# Nanobody mutations against a DUF1292 domain-containing protein

The target was the DUF1292 domain-containing protein from Negativicoccus succinicivorans.

Target sequence: MNDTEVKERLAELGVVETEAEDEVLLVQDFADGRYAVITDSEGRAPETFAEELYWTLYADDGEFLWTVTIQDGAALADLLAAGAGDEDLITRMSDLRAKNTEEFLNRQ

Starting nanobody, numbered sequentially rather than by an antibody scheme: EVQLVESGGGVVQPGGSLRLSCAASGSLSLVLATYWYRQAAGIERELIATIIGGRITKYVDSVKGRFTISRDNSENTMYLQMNSLRAEDTGLYYCAATEYVPPFEDKYWGQGTLVTVSS

A model of the two together, with the target as the first chain:
């Protein structure tokens, strides 16, 4: 899946482009006011979806909640597509975060 | 790790302006979100402004249109521009930041800088 196909798929799955100065950021809103921001590993708008992405959850007032590293844009799209509503999706992201943490600790 | 040092607090009359600075030890490009909080006497610390990814800004209603959060990565510093200050803005102002070093997140706090709005 190329970057164009990933970007189109993410848009179909509810990821919205939000303009910030001279850059477009990827944002996903939830019904309870929480939102996620999707960035590259530098915290910026991804220039490619073939690399690791950060999916970061914020409270409605902007307070940071947590972040999960996602392998690439295709993996992100698959996670979003698998979610059956907001809470199921957020739970799946939290589960991935826990798995990532376990894998890191096992390699230590 | 990130260490944060605030400066720029002081005494100002109502309607005045102040610019707070928060210098970070470390690259702000590794920090996913930075914040300003304030704490008035006898009240819990209140989040008032957030800048996410260096781009997305959020404000509590009481400061919208009067306060502006910004970040200068080349100076490793973030700012809070406070205009049209009111007596109710008096308090300790803290900067905070969230660092993400996969798979862990840490939140760091500055020591605070005092803002007094008094005639």
């Amino acid at each position: 899946m190329n970057d164009t196909e990933v970007k189109e798929r993410l848009a179909e799955l509810g990821v919205v482009e939000t303009e910030a100065e001279d850059e477009v950021l990827l944002v996903q809103d939830f019904a309870d006011g929480r939102y996620a921001v999707i960035t590259d590993s530098e915290g910026r708008a991804p220039e490619t979806f073939a690399e690791e992405l950060y999916w970061t959850l914020y409270a409605d007032d902007g307070e940071f909640l947590w972040t999960v590293t996602i392998q690439d844009g295709a993996a992100l799209a698959d996670l979003l597509a698998a979610g059956a509503g907001d809470e199921d999706l957020i739970t799946r992201m939290s589960d991935l975060r826990a798995k990532n943490t376990e894998e890191f600790l096992n390699r230590q | 790790e990130v260490q944060l040092v605030e400066s720029g607090g002081g005494v100002v009359q109502p309607g005045g302006s102040l610019r707070l600075s928060c210098a970070a030890s470390g690259s702000l490009s590794l920090v996913l979100a930075t914040y300003w909080y304030r704490q008035a006497a006898g009240i819990e610390r209140e989040l008032i402004a957030t800048i996410i990814g260096g781009r997305i800004t959020k404000y509590v209603d009481s400061v919208k249109g009067r306060f502006t959060i910004s970040r200068d990565n080349s100076e490793n510093t973030m700012y809070l521009q406070m205009n049209s200050l009111r007596a109710e803005d008096t308090g300790l102002y803290y900067c905070a930041a969230t660092e993400y070093v996969p798979p862990f997140e840490d939140k760091y706090w500055g020591q605070g800088t005092l803002v007094t709005v008094s005639s």

All structures and effects on binding were computed, so they are plausible estimates rather than measurements.

## P102I

The CDR3 mutation P102I scored below the starting design. Binder P102 had rested against target Y54, whereas the isoleucine candidate could not be placed reliably. Proline's ring may have held the loop in a suitable shape, and it was retained.

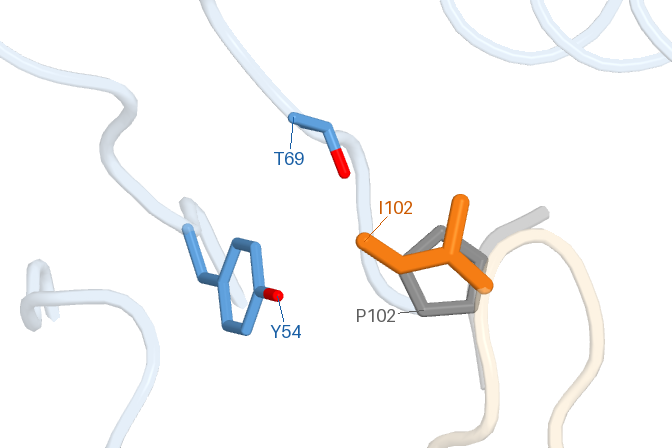
P102I is shown with target Y54 and T69, the old side chain in gray, the new one in orange and target residues in blue. Only one of the repeated predictions is pictured each time, with dashes for its possible hydrogen bonds; the text counts only contacts that most of the models share.

## E105Q

E105Q, also in CDR3, was predicted to be tolerated, with no clear change. Binder E105 had touched target F64 and W66, hydrogen-bonded to the T67 backbone and formed a salt bridge with R97. Glutamine kept the aromatic contacts and hydrogen-bonded to target R97 and the L65 backbone, which may have offset the lost salt bridge. Elsewhere, binder Y35 lost contact with target E63. The starting design remained the current lead.

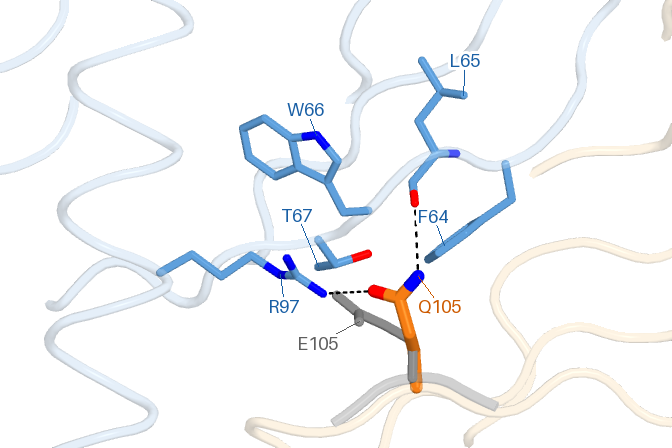
E105Q is shown with target F64, L65, W66, T67 and R97.

## E105K

E105K was computed to be strongly unfavorable. No trustworthy pose emerged, but a positive lysine would probably be repelled by target R97, the glutamate's former partner. The position thus seemed to accept removal of its charge but not reversal.

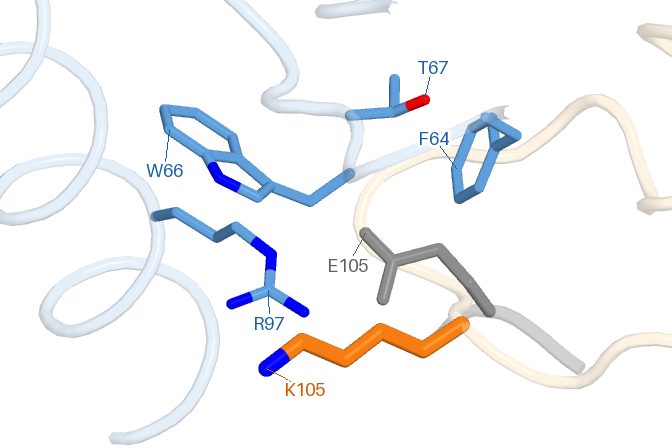
E105K is overlaid on the earlier pose, with target F64, W66, T67 and R97.

## P103G

By the score, the CDR3 mutation P103G was far inferior to the current lead. The proline had lain against target T101 and F104, both in a helix, and the new candidate's placement was uncertain. Glycine removes the ring and frees the backbone, so it may have cost both packing and loop rigidity.

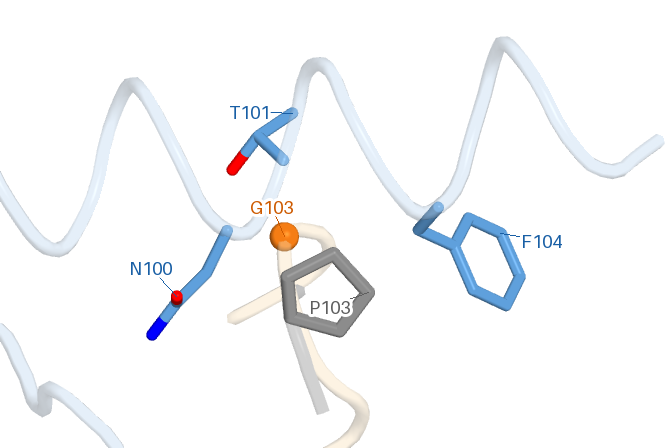
P103G is overlaid on the earlier pose, with target N100, T101 and F104.

## G53L

G53L, in CDR2, scored far above the starting design. Glycine had only grazed target G43, while leucine reached V37 on a target strand, plausibly covering a hydrophobic surface that had gone unused.

Other contacts shifted too. Binder L30 gained target Y54, binder L32 exchanged target T67 for F64, and binder R55 settled against target E21. Binder A33 and Y35 lost their packing with target Y58 and E63, respectively. This candidate became the current lead.

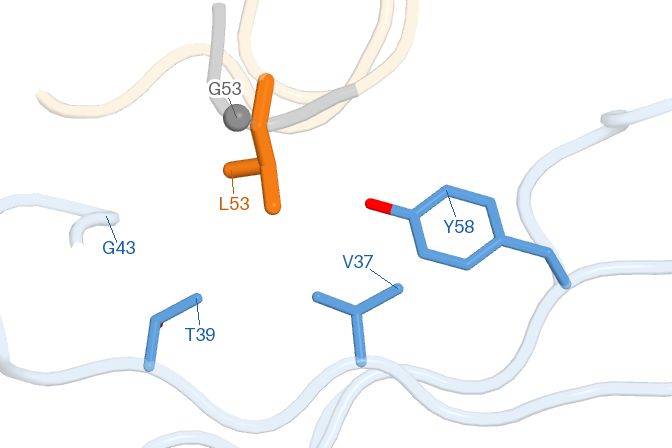
G53L is shown with target V37, T39, G43 and Y58.

## P103M

P103M was predicted to be severely damaging. Methionine still touched target F104 but met N100 in place of T101. Among other shifts, binder Y100 lost its hydrogen bond to the target T69 backbone, although binder Y35 gained one to the target F64 backbone. Since glycine and methionine both fared badly, proline's constrained shape probably mattered more than side-chain size.

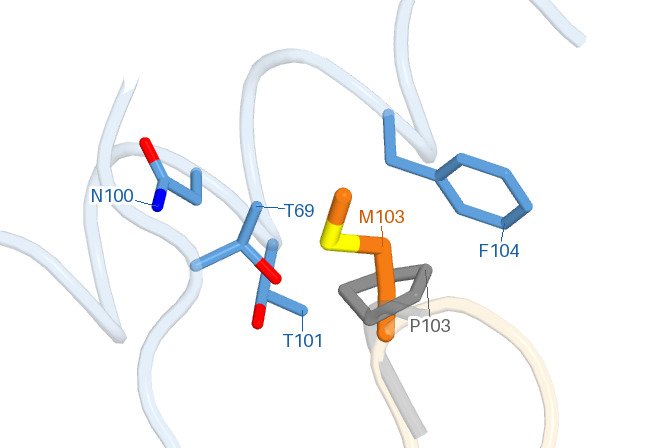
P103M is shown with target T69, N100, T101 and F104.

## L32Y

The CDR1 candidate L32Y scored far below the current lead. Tyrosine preserved leucine's contact with target F64 and its backbone hydrogen bond to target Y58, and also reached target Y54. However, binder L30 lost target G43 and Y54, and binder R55 lost its packing with target E21. The ring may have gained its new contact by displacing a useful neighbor.

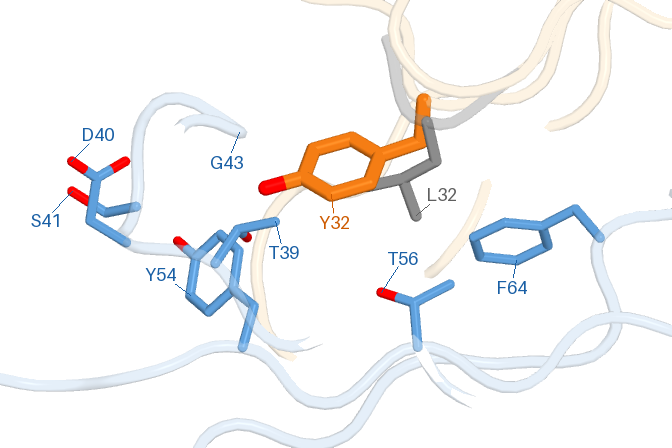
L32Y is shown with target residues including G43, Y54 and F64.

## Y35K

Y35K, in the binder's CDR1, was computed to be highly unfavorable. In the current lead, this tyrosine only brushed target G62, E63 and F64, and the lysine candidate had no dependable pose. Such light contacts did not explain so large an effect, though the ring may have supported the nanobody's own structure.

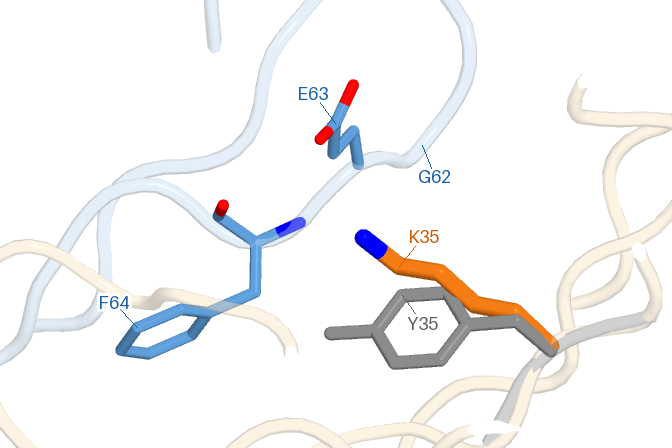
Binder Y35K is overlaid on the earlier pose, with target G62, E63 and F64.

## I52M/P103A

The pair I52M/P103A was much inferior by the score. Binder I52, in CDR2, had nestled against target Y35, Y58 and G62, and binder P103 against target T101 and F104. Neither replacement could be located with confidence. Earlier results made the loss of proline a reasonable suspect, but the two effects could not be separated.

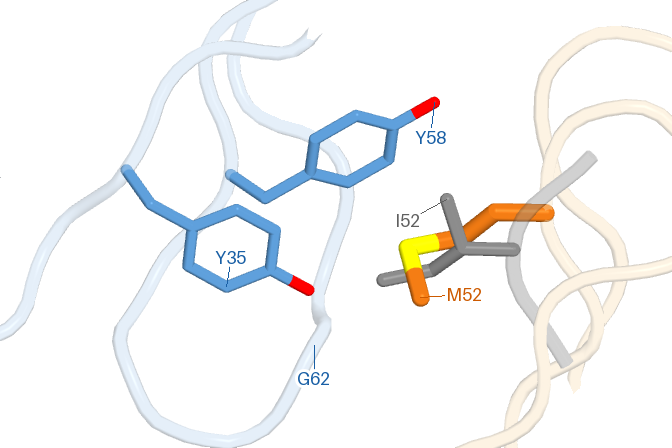
I52M is shown with target Y35, Y58 and G62.

## L28F/I56L

Together, L28F and I56L were predicted to be advantageous. Binder position 28, in CDR1, had no persistent target contact with either side chain. Position 56, in CDR2, touched target L25 before and after. These contacts did not account for the gain, and neither mutation could be credited alone. Both joined G53L in the current lead.

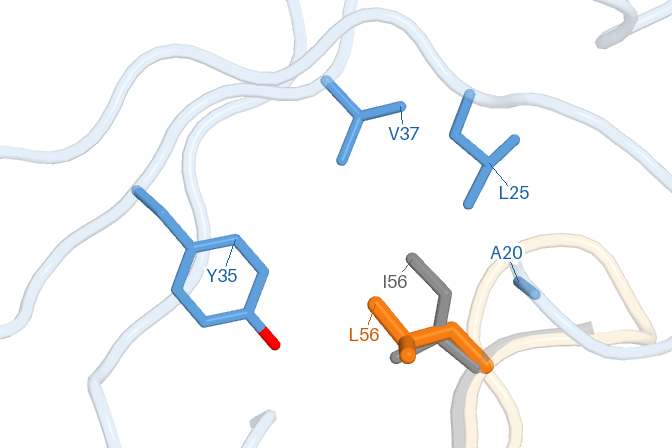
I56L is shown with target A20, L25, Y35 and V37.

## Y100Q

In CDR3, Y100Q scored far below the current lead. Tyrosine had leaned on target Y54 and T67 while hydrogen-bonding to target T69, including its backbone. The glutamine candidate could not be positioned reliably. An amide can form hydrogen bonds, but it probably could not replace the reach and broad packing surface of tyrosine.

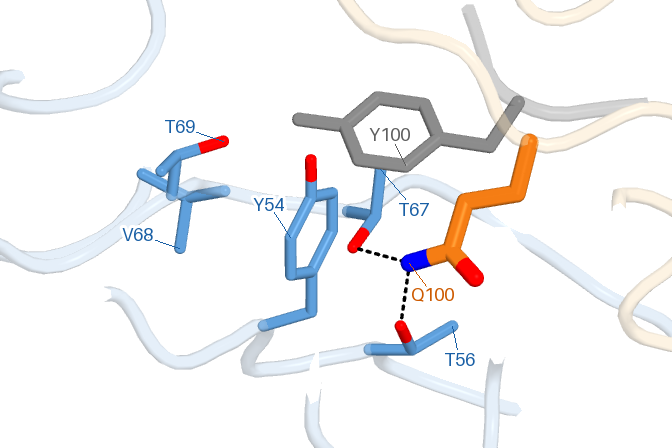
Y100Q is shown with target residues including Y54, T67 and T69.

## L32W

L32W was computed to be unfavorable. Tryptophan kept the backbone hydrogen bond to target Y58 but left F64 for target S41, E42, G43 and Y54. Despite further gains, such as binder A33 meeting target F64, binder L30 again lost target G43 and Y54. Both aromatic replacements may therefore have competed with L30. Size alone was no explanation, since the larger tryptophan carried a milder penalty than tyrosine had.

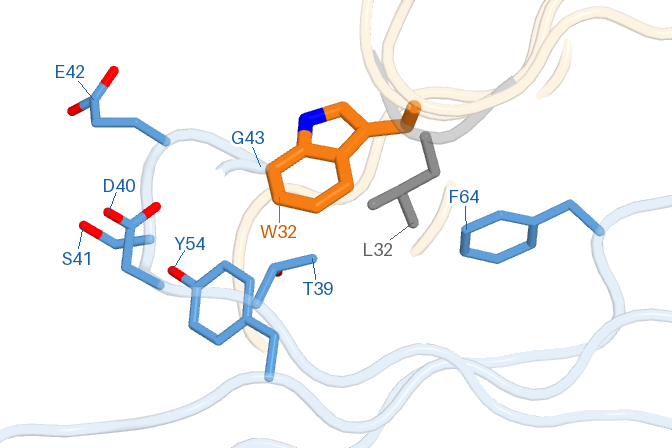
L32W is shown with target residues including S41, E42, G43, Y54 and F64.

## L53Q/E105Q

The candidate carrying L53Q/E105Q was inferior by the score. Binder Q53 kept leucine's contact with target V37, added T39 and hydrogen-bonded to Y58. Binder Q105 replaced the salt bridge to target R97 with a hydrogen bond and bonded to the target backbone at L65 as well as T67. E105Q alone had been neutral, which suggested a cost for putting a polar group at position 53, although that earlier test used a different background.

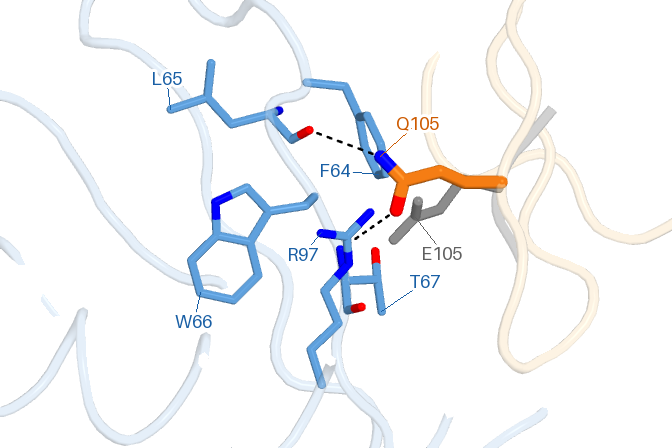
E105Q is shown with target F64, L65, W66, T67 and R97.

## K58R

K58R, in CDR2, scored about level with the current lead. Arginine stayed against target D61 and G62 but lost lysine's contact with target Y35. Either positive side chain seemed to suit this acidic loop, and lysine was kept.

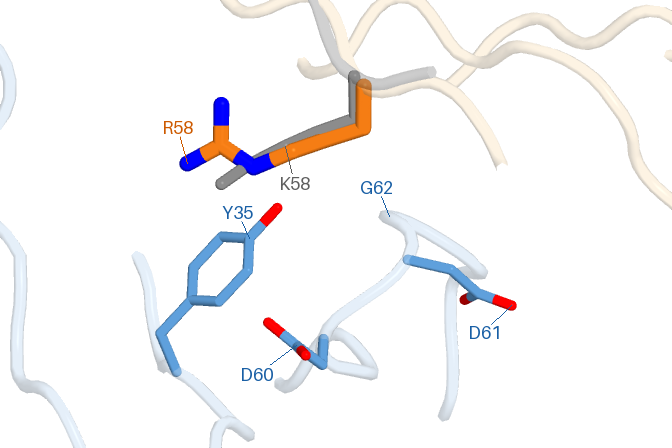
K58R is shown with target Y35, D60, D61 and G62.

## T98V

The CDR3 mutation T98V was superior by the score. Both side chains touched target F64, but valine has a methyl in place of threonine's hydroxyl, probably a better match for a nonpolar ring. Binder Y35 also gained hydrogen bonds to the target backbone at G62 and F64 and contact with E63, while binder K58 lost target G62. T98V was carried into the current lead.

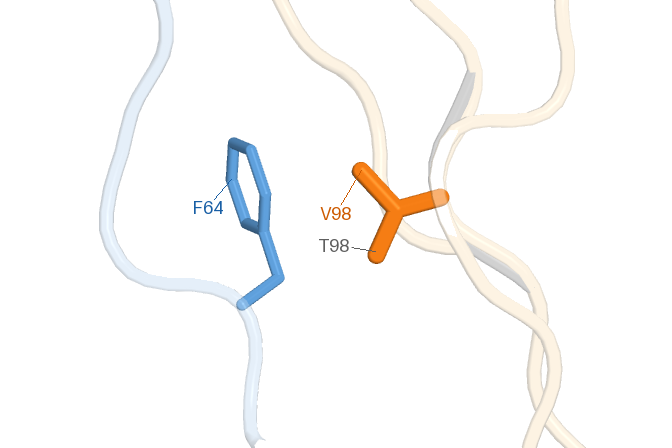
T98V is shown with target F64.

## R55S/Y100D

R55S/Y100D was predicted to be very damaging. Binder R55, in CDR2, had lain along target E21, E23 and L25, with a salt bridge to E23 and a hydrogen bond to the G43 backbone, though near the like-charged R44. Binder Y100 had engaged target Y54, T67 and T69. No reliable pose was obtained. Both shorter side chains probably gave up contacts, but their shares of the loss were unknown.

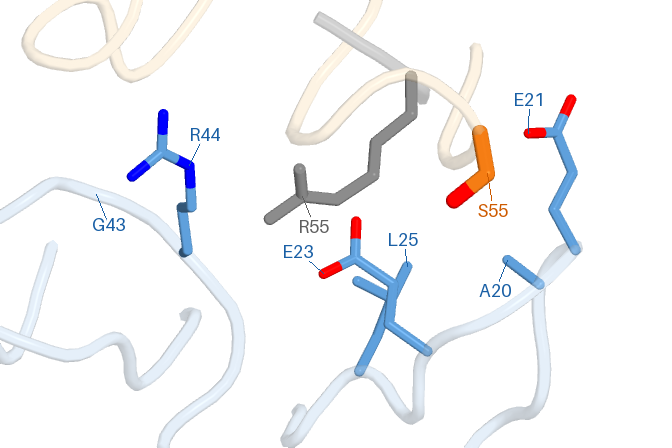
R55S is shown with target residues including E21, E23, L25, G43 and R44.

## L32D

With L32D, the design scored far below the current lead. Leucine had touched target F64 and hydrogen-bonded through its backbone to target Y58, whereas aspartate made no lasting target contact. Binder L30 lost target Y54, and binder Y35 and R55 lost hydrogen bonds to the target backbone at G62 and G43, respectively. A short, charged group was probably ill suited to this aromatic surface.

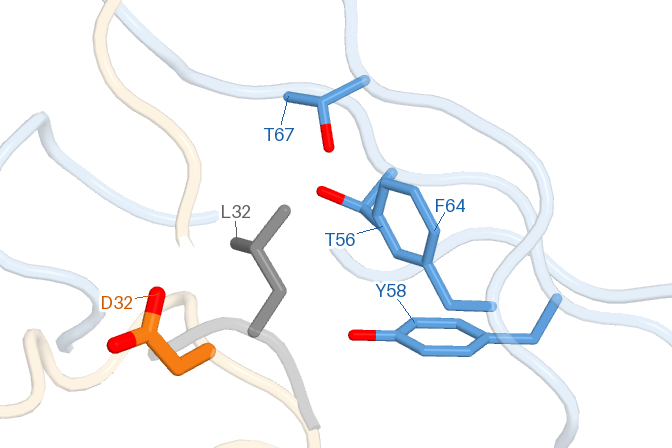
L32D is shown with target T56, Y58, F64 and T67.

## L30W

L30W, in CDR1, was computed to be strongly unfavorable. Like leucine, tryptophan touched target G43 and Y54. The losses appeared in CDR3, where binder P102 left target Y54 and binder Y100 lost its hydrogen bond to the target T69 backbone. The bulky ring may have disturbed the way the two loops shared this surface.

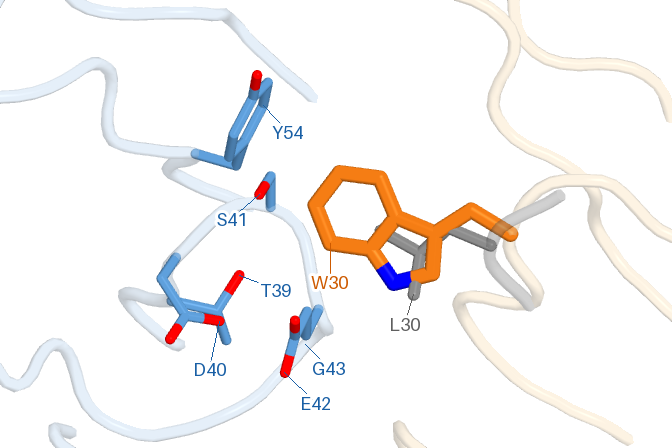
L30W is shown with target residues including S41, E42, G43 and Y54.

## L28F/G53L/I56L/T98V

The best design overall carried L28F/G53L/I56L/T98V. It scored far above the starting nanobody, and its interface was predicted with confidence.

Final sequence: EVQLVESGGGVVQPGGSLRLSCAASGSFSLVLATYWYRQAAGIERELIATIILGRLTKYVDSVKGRFTISRDNSENTMYLQMNSLRAEDTGLYYCAAVEYVPPFEDKYWGQGTLVTVSS

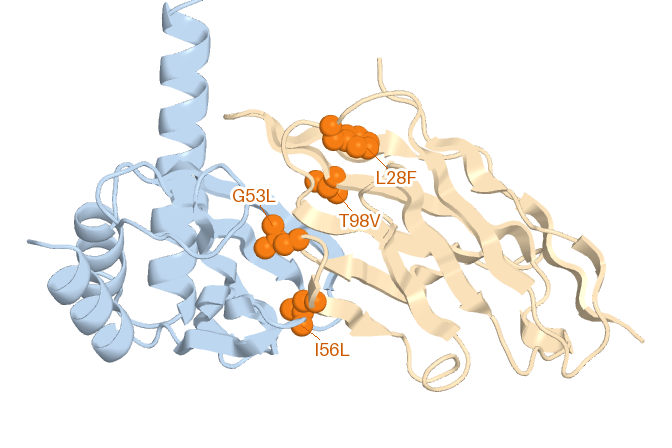
The whole final complex is shown with the target in pale blue, the binder in pale orange and the side chains that differ from the start as orange spheres.

## What this target wanted from a binder

The predictions favored moderately sized hydrophobic side chains against the target's strands: binder L53 on target V37 and T39, binder L32 and V98 on target F64, and binder L30 on target Y54. Binder I52 and L56 extended this packing to target Y35, Y58 and L25, although neither was varied alone, and L56 was favored only in combination with F28.

In CDR3, they favored tyrosine at 100 for packing and hydrogen bonding, and prolines at 102 and 103 against target Y54 and the helix bearing target T101 and F104. Position 105 accepted glutamate or glutamine opposite target R97. Elsewhere in the binder, tyrosine was much preferred to lysine at 35, and either lysine or arginine served at 58. Binder R55 supplied a salt bridge to target E23, though its separate value was untested.

The predictions argued against replacing those prolines, putting a positive charge at 105, or introducing tryptophan at 30 or an aromatic or acidic residue at 32. Extra contacts alone were not enough, especially when a larger side chain gained them at its neighbors' expense.